# Redesigning a minibinder against DarP

The target is the dual-action ribosomal maturation protein DarP, from Gammaproteobacteria.

Target sequence: MSQNDNFHQDDNEFDEDRVSKSQRKREMDHLQTLGARLPELNKEQLAKVPLGDMLRQAVEEAQRLKPRSEATRRQMQYIGRLMQAEDADAIQTAIERFEAGKQAHLQIFHKLELWRDRLILGDNSDLQAYLNDDPEADIQHLRQLLRNAKKEASLNKPPVAARKLFKYLRERAEDRL

Starting binder: SLEELRELAELAVSRVEEAPKRFRKLEEIEDPEELLEKIKLLTYVYWARFGDIEEKAEEIIEEEEEEE

This is the structural model for those sequences.
């Protein structure tokens, strides 16, 4: 049973044609924008996107062309047309998962850089602040890494201990999830 | 890929512009040897920041050479 929907009296066919044309234009613009993001993916990411064979080949060709060339512009238009035969929602979902993972990874990465820098540049109050955040961290290991980092800095040596500290902080962050 | 290397280079530029917050109070340090130690620590921290980016860039190049 269809819904008896009597808003202001109008199944206005003209209005539906206008909305349909506007919606189709937005869909084509969306497909072109979405398709333009595909050549920006690396090989591993591209393999995970659900593409038909023809679109995959077109994207790989676009990746080989000279940036900002006329050949690249034409290839991108071709990719946009091929997108019409694809599952755009599945493609967009795959790309959004990469971007969400990238953003979450970047935020975690930046937070860990800030802790590493704070611990190396700071004093016992900064170590205590970290331990308040991560009470199960190995205090003696952290102190040894910090002593080694400060010695490396004073001797102008490569930052081996700082890299080990960052890896430890990353391990701690992963375990606390 | 070349695009990944460009993204890493842009990241390195971004890291130059980000100063550690601990260095906002350098004017309070009056001991020259303490200032020298801060300079060494800052240099060391920046070295660590750029080392991770450089290592990733080298991995990308090595992966591309292995496919030949």
């Amino acid at each position: 049973m269809s819904q008896n929907d009597n808003f202001h009296q109008d199944d206005n066919e003209f209005d539906e044609d206008r909305v349909s044309k506007s919606q189709r234009k937005r869909e084509m613009d969306h497909l072109q924008t979405l398709g333009a993001r595909l050549p920006e993916l690396n090989k591993e990411q591209l393999a995970k996107v659900p593409l038909g064979d023809m679109l995959r080949q077109a994207v790989e060709e676009a990746q080989r062309l000279k940036p900002r060339s006329e050949a690249t512009r034409r290839q991108m238009q071709y990719i946009g047309r091929l997108m019409q035969a694809e599952d755009a929602d599945a493609i967009q979902t795959a790309i959004e998962r990469f971007e969400a993972g990238k953003q979450a990874h970047l935020q975690i990465f930046h937070k860990l850089e800030l802790w590493r820098d704070r611990l190396i540049l700071g004093d016992n109050s900064d170590l205590q602040a970290y331990l308040n955040d991560d009470p199960e961290a190995d205090i003696q290991h952290l102190r040894q890494l910090l002593r080694n980092a400060k010695k490396e800095a004073s001797l102008n040596k490569p930052p081996v201990a700082a890299r080990k500290l960052f890896k430890y902080l990353r391990e701690r962050a992963e375990d606390r999830l | 890929s070349l695009e990944e290397l460009r993204e890493l280079a842009e990241l390195a530029v971004s890291r130059v512009e980000e100063a550690p917050k601990r260095f906002r109070k350098l004017e309070e340090i009056e001991d020259p040897e303490e200032l020298l130690e801060k300079i060494k620590l800052l240099t060391y921290v920046y070295w660590a920041r750029f080392g991770d980016i450089e290592e990733k860039a080298e991995e990308i190049i090595e992966e591309e050479e292995e496919e030949e």

All structures here are modeled, so every effect on binding is a prediction, not a measurement.

## K40→F + A48→R + D52→E

This design is predicted to diminish binding. In the starting binder, K40 hydrogen-bonds to the backbone of target S154, A48 rests against target P159, and D52 forms a salt bridge with target R116. Phenylalanine cannot supply that hydrogen bond, and arginine may crowd the proline. The model finds no reliable placement for the variant, so the cause stays uncertain.

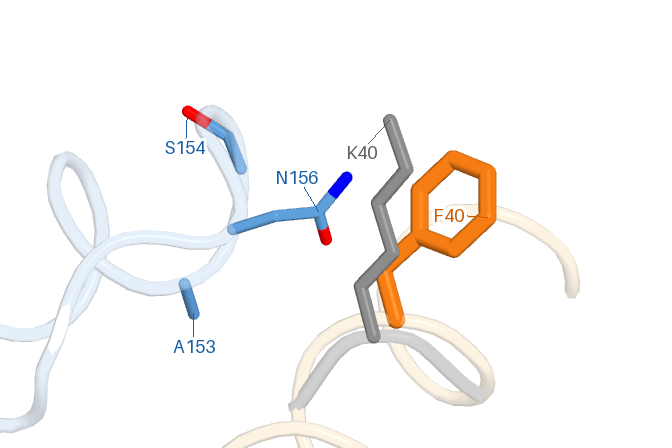
K40→F, overlaid on the earlier pose near target A153, S154 and N156, with the old side chain gray, the new one orange and target residues blue. In every panel, a dashed line is a polar contact in that particular model; the discussion ignores those that don't recur across predictions.

## K38→G + R49→K + K56→L

Predicted binding is essentially unchanged. Binder position 38 has no lasting contact either way. K49 behaves like the arginine, pairing with target D117 while lying near the like-charged R116. L56 gains a hydrophobic contact with target F109, but the set brings no net benefit, and the starting binder stays.

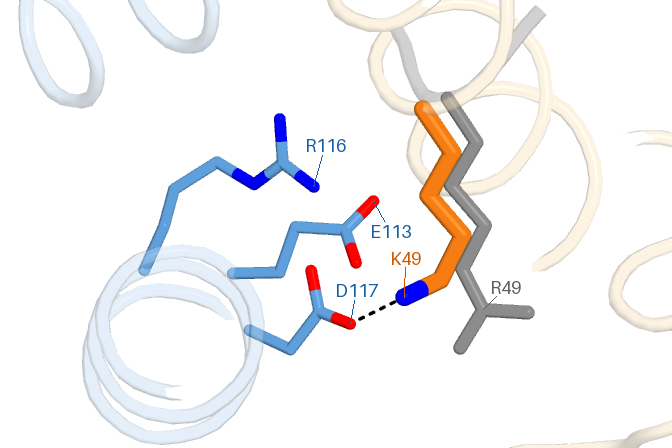
R49→K beside target E113, R116 and D117.

## L41→K + A48→G + E55→K

The model rates this design less likely to bind and cannot position it with confidence. Binder L41 had packed against target L121, A48 against P159, and E55 had paired with R163. The changes put a charge at a hydrophobic contact, swap in a poor helix former and reverse a salt-bridging charge. Any of these could be responsible.

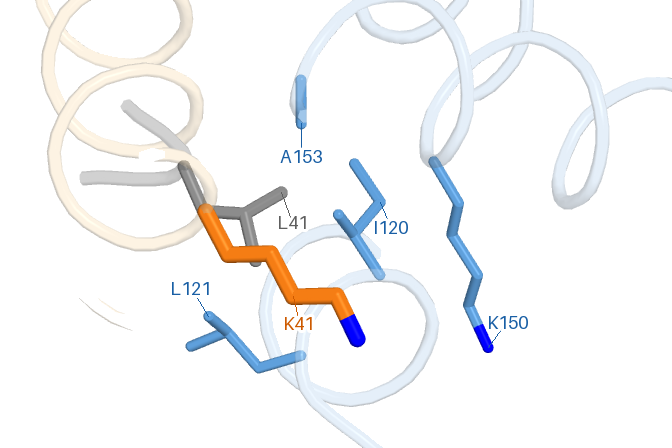
L41→K near target I120, L121, K150 and A153.

## V45→L + E54→V + K56→L

Together these are predicted to boost binding greatly. On the binder's second helix, V45 touched target D117 and L121, and the longer leucine also reaches I120. L56 again meets target F109, while position 54 stays out of contact. Binder R22 and D52 gain salt bridges to target D117 and R163, respectively.

Since K56→L also appeared in a neutral design, better packing by L45 is a plausible explanation, though it is not tested alone. This becomes the best design so far, and all three changes carry forward.

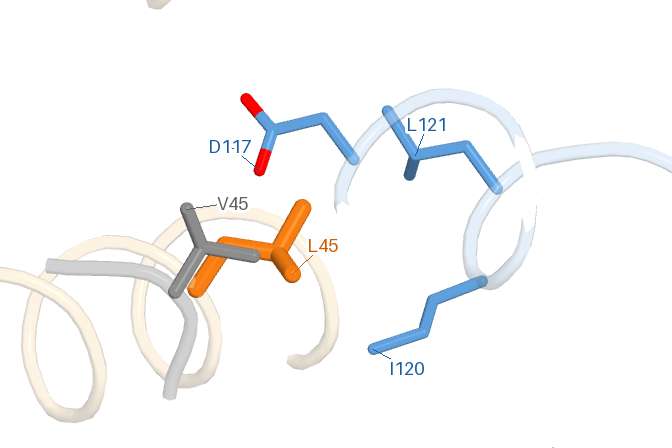
V45→L against target D117, I120 and L121.

## E3→Q + A48→M + R49→H

This combination is far less likely to bind, by the model, and yields no dependable pose. Binder E3 only grazed target K102. Methionine may be too large for the spot A48 occupies against target P159, and histidine, shorter and mostly uncharged, is a poor substitute in R49's salt bridge to target D117. The changes are dropped.

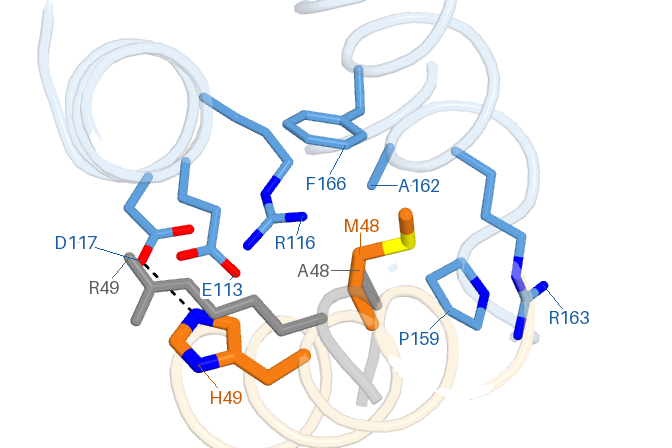
A48→M and R49→H among target E113, R116, D117, P159, A162, R163 and F166.

## W47→K + R49→I + G51→D

The predicted effect on binding is negligible. Binder W47 lay along the target loop K157–P159, whereas lysine keeps only P159 and adds a hydrogen bond to N156. I49 gives up the bridge to target D117, which binder R15 picks up. D51 packs against target R163, replacing glycine's backbone hydrogen bond.

The trades may cancel, and they suggest that position 49 need not be charged. The best design so far stands.

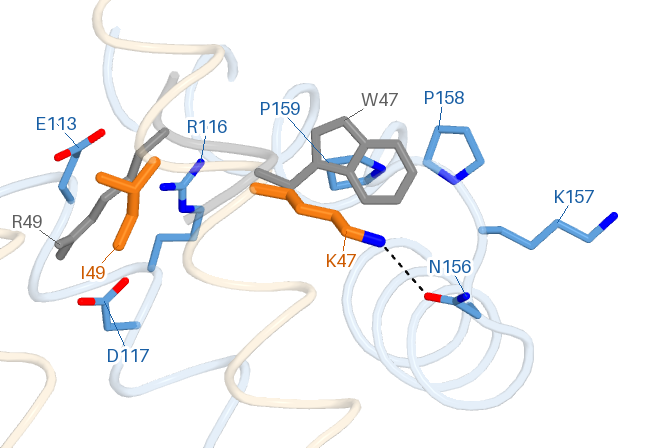
W47→K and R49→I with target E113, R116, D117, N156, K157, P158 and P159.

## L11→A + E37→K + R49→K

Here the changes are predicted to boost binding. On the binder's first helix, A11 touches target F109 where leucine had no stable contact, and binder I53 now meets F109 too. Position 37 loses a faint contact with target S154, while K49 keeps the bridge to target D117.

The smaller residue at 11 may let the helices settle around the aromatic ring, but its role is not isolated. This is now the best design so far.

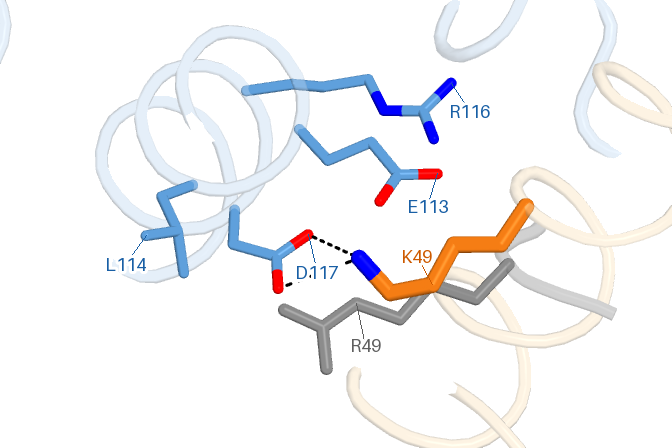
R49→K near target E113, L114, R116 and D117.

## E7→Q + D52→W + L56→M

Predicted binding diminishes sharply. Binder position 7 shifts from target K102 to L106, and M56 keeps the leucine's contact with F109. Binder W52 spreads over target F109, F166, K167 and R170, but forfeits the aspartate's salt bridges to R116 and R163. Broader packing probably cannot replace charge pairing in this basic patch. None of the changes is kept.

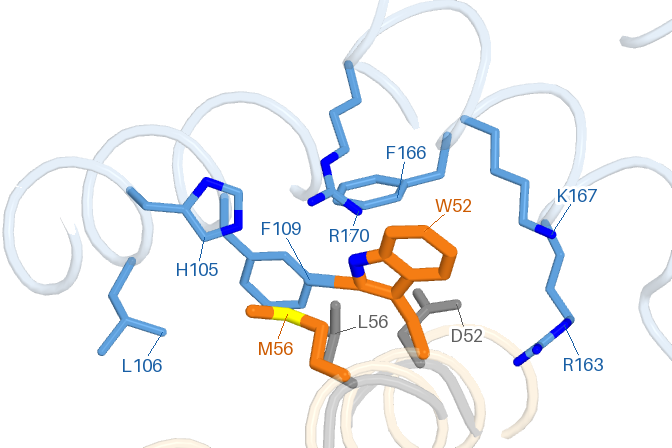
D52→W and L56→M near target H105, L106, F109, R163, F166, K167 and R170, with the old binder overlaid on the new pose.

## L2→I + P20→A + E55→D

By the model, this design is more likely to bind. Binder positions 2 and 20 make no persistent target contact before or after, and D55 keeps the glutamate's bridges to target R163 and K167. Elsewhere, binder E18 gains a hydrogen bond to target H110, while I53 leaves target F109.

The contacts do not clearly explain the gain, although replacing a proline could steady the first helix. This takes over as the best design so far.

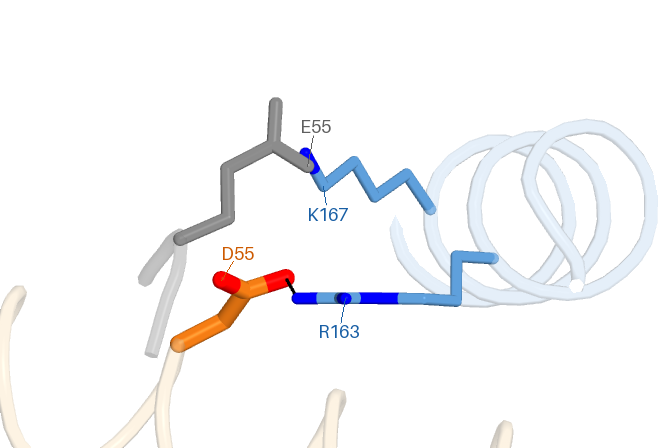
E55→D facing target R163 and K167.

## L36→A + L45→V + D55→E

These changes are predicted to diminish binding greatly and are discarded. Binder position 36 does not engage the target, and E55 preserves the bridges to target R163 and K167. Binder V45 retains target L121 but loses D117 and I120. That fits the idea that leucine's reach matters, although A36 might also weaken the binder's own packing.

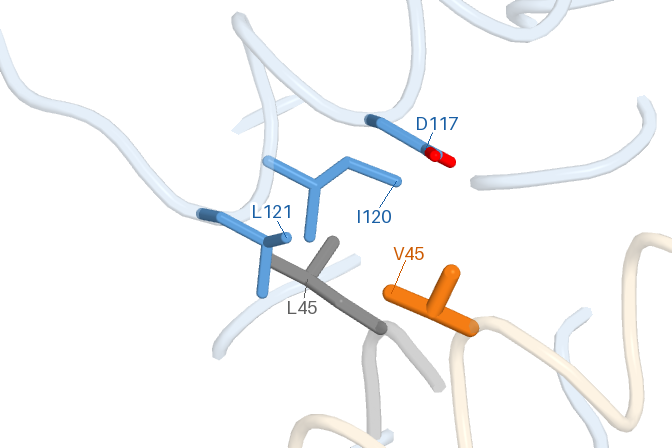
L45→V beside target D117, I120 and L121.

## L36→V + I61→V + E67→A

The design is about as likely to bind as before, by the model. Binder positions 36 and 61 stay off the interface, and A67 loses only a glancing contact with target K43. These peripheral trims appear tolerated, but are not carried forward.

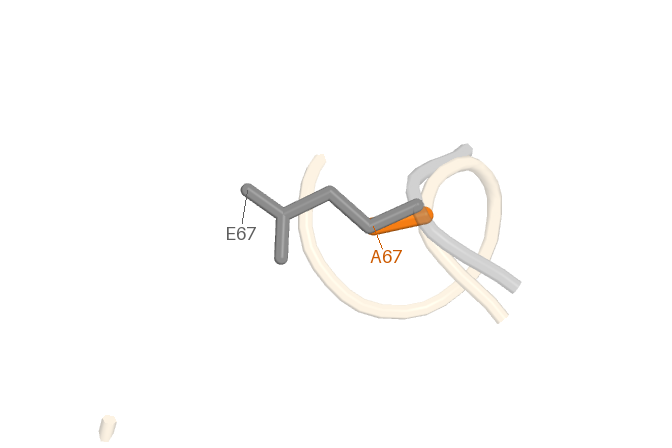
E67→A, with the old binder overlaid on the new pose and no target residue close enough to draw.

## R15→N + D52→Y + L56→Y

The model makes this variant much less likely to bind. Binder N15 loses the arginine's packing on target H110 and its bridge to E113. Binder Y52 abandons the bridge to target R116, instead packing on F109, F166 and R170 and hydrogen-bonding to R170. Y56 keeps target F109 and adds H105 and R170.

As with W52, new aromatic contacts seem not to repay lost charge pairs. The best design so far is unchanged.

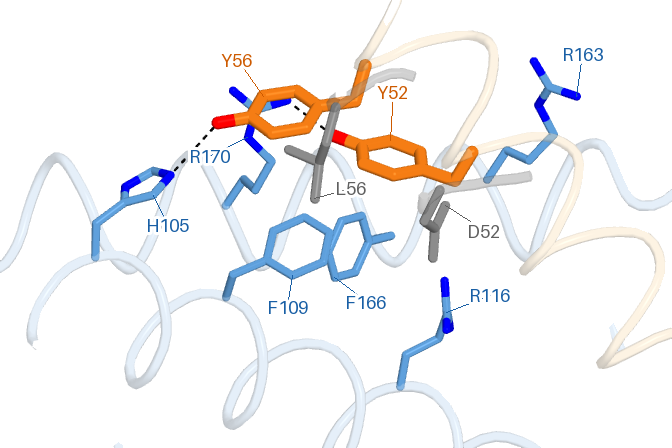
D52→Y and L56→Y among target H105, F109, R116, R163, F166 and R170.

## E3→W + A48→L + D55→K

Binding is predicted to diminish steeply, so this set is also left behind. Binder W3 trades a marginal contact with target E40 for packing on P67. Binder L48 extends beyond target P159 to R116, A162 and R163, perhaps crowding a space suited to alanine. K55 loses the bridges to target R163 and K167, as expected for a positive charge facing positive partners.

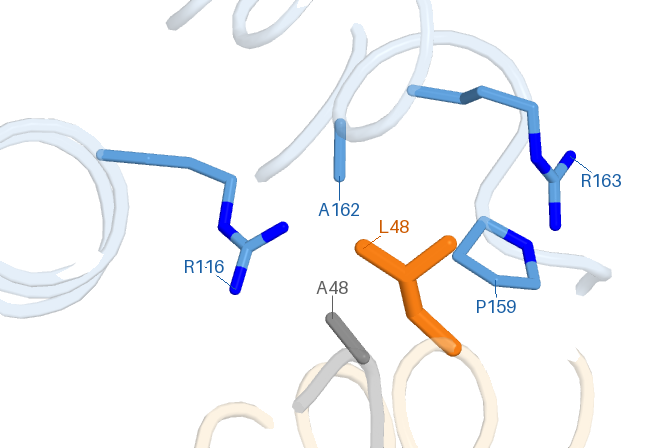
L48 replacing A48 near target R116, P159, A162 and R163.

## E3→R + Y44→I + K49→R

This design is less likely to bind, according to the model, and is not adopted. Binder R3 pairs with target E99 but approaches the like-charged R37. Binder R49 adds a bridge to target E113, while also lying near R116.

Binder I44 keeps packing on target E152, A153 and P159, but no longer reaches A149 or A162. It also lacks the hydroxyl through which tyrosine bonded to E152 and the A162 backbone, a plausible source of the decline.

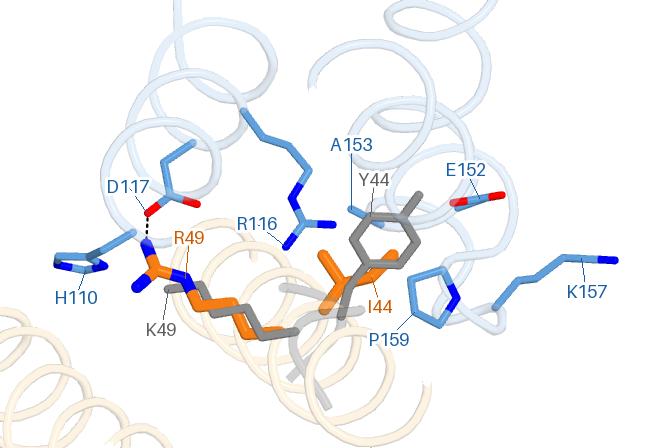
Y44→I and K49→R with target H110, R116, D117, E152, A153, K157 and P159.

## Y44→L + L45→M + E59→T

A large drop in binding is predicted, and no trustworthy pose emerges. Like isoleucine, leucine cannot make binder Y44's hydrogen bonds. M45 alters the side chain that fitted target D117, I120 and L121, and T59 removes the charge that paired with target R170. Their separate effects cannot be resolved.

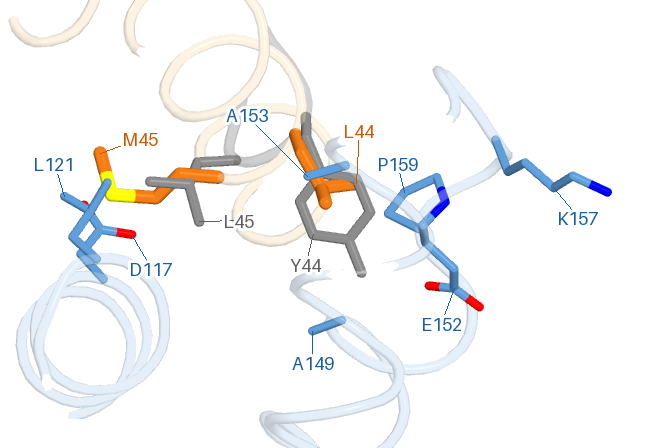
Y44→L and L45→M, overlaid on the earlier pose near target D117, L121, A149, E152, A153, K157 and P159.

## The final design

The best design overall comes from L2→I + P20→A + E55→D and also carries V45→L + E54→V + K56→L and L11→A + E37→K + R49→K. It has a confidently modeled interface and is predicted to bind far better than the start.

Final binder: SIEELRELAEAAVSRVEEAAKRFRKLEEIEDPEELLKKIKLLTYLYWAKFGDIVDLAEEIIEEEEEEE

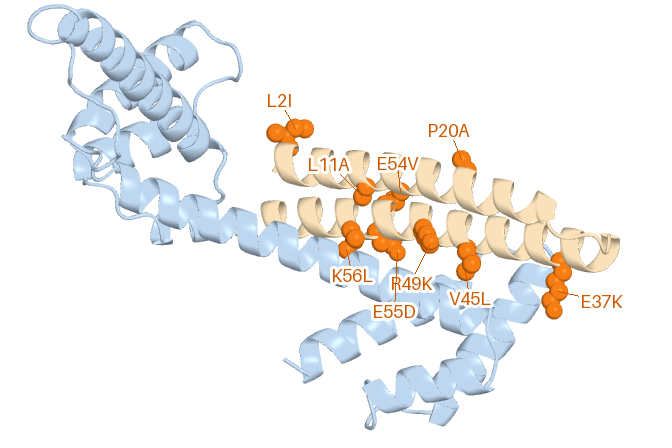
The whole final complex, with the target pale blue, the binder pale orange and side chains that differ from the start as orange spheres.

## What DarP wants from a binder

The predictions favor a hydrophobic center on the binder's second helix, with L41 and L45 against target L121 and L45 reaching I120. They favor tyrosine at 44, for both packing and hydrogen bonds, and alanine at 48 against target P159. Binder L56 covers target F109, and K40 bonds to the backbone of target S154.

Around this center, the model prefers complementary charges. Acidic binder residues at 52, 55 and 59 face target R116, R163, K167 and R170, while binder R15, R22 and K49 meet target E113 and D117. Binder positions 47 and 49 appear more forgiving.

The predictions argue against an aliphatic residue at 44, valine at 45, bulk or glycine at 48, aromatics at 52 and lysine at 55. Because the changes always came in groups, each of these preferences remains an inference.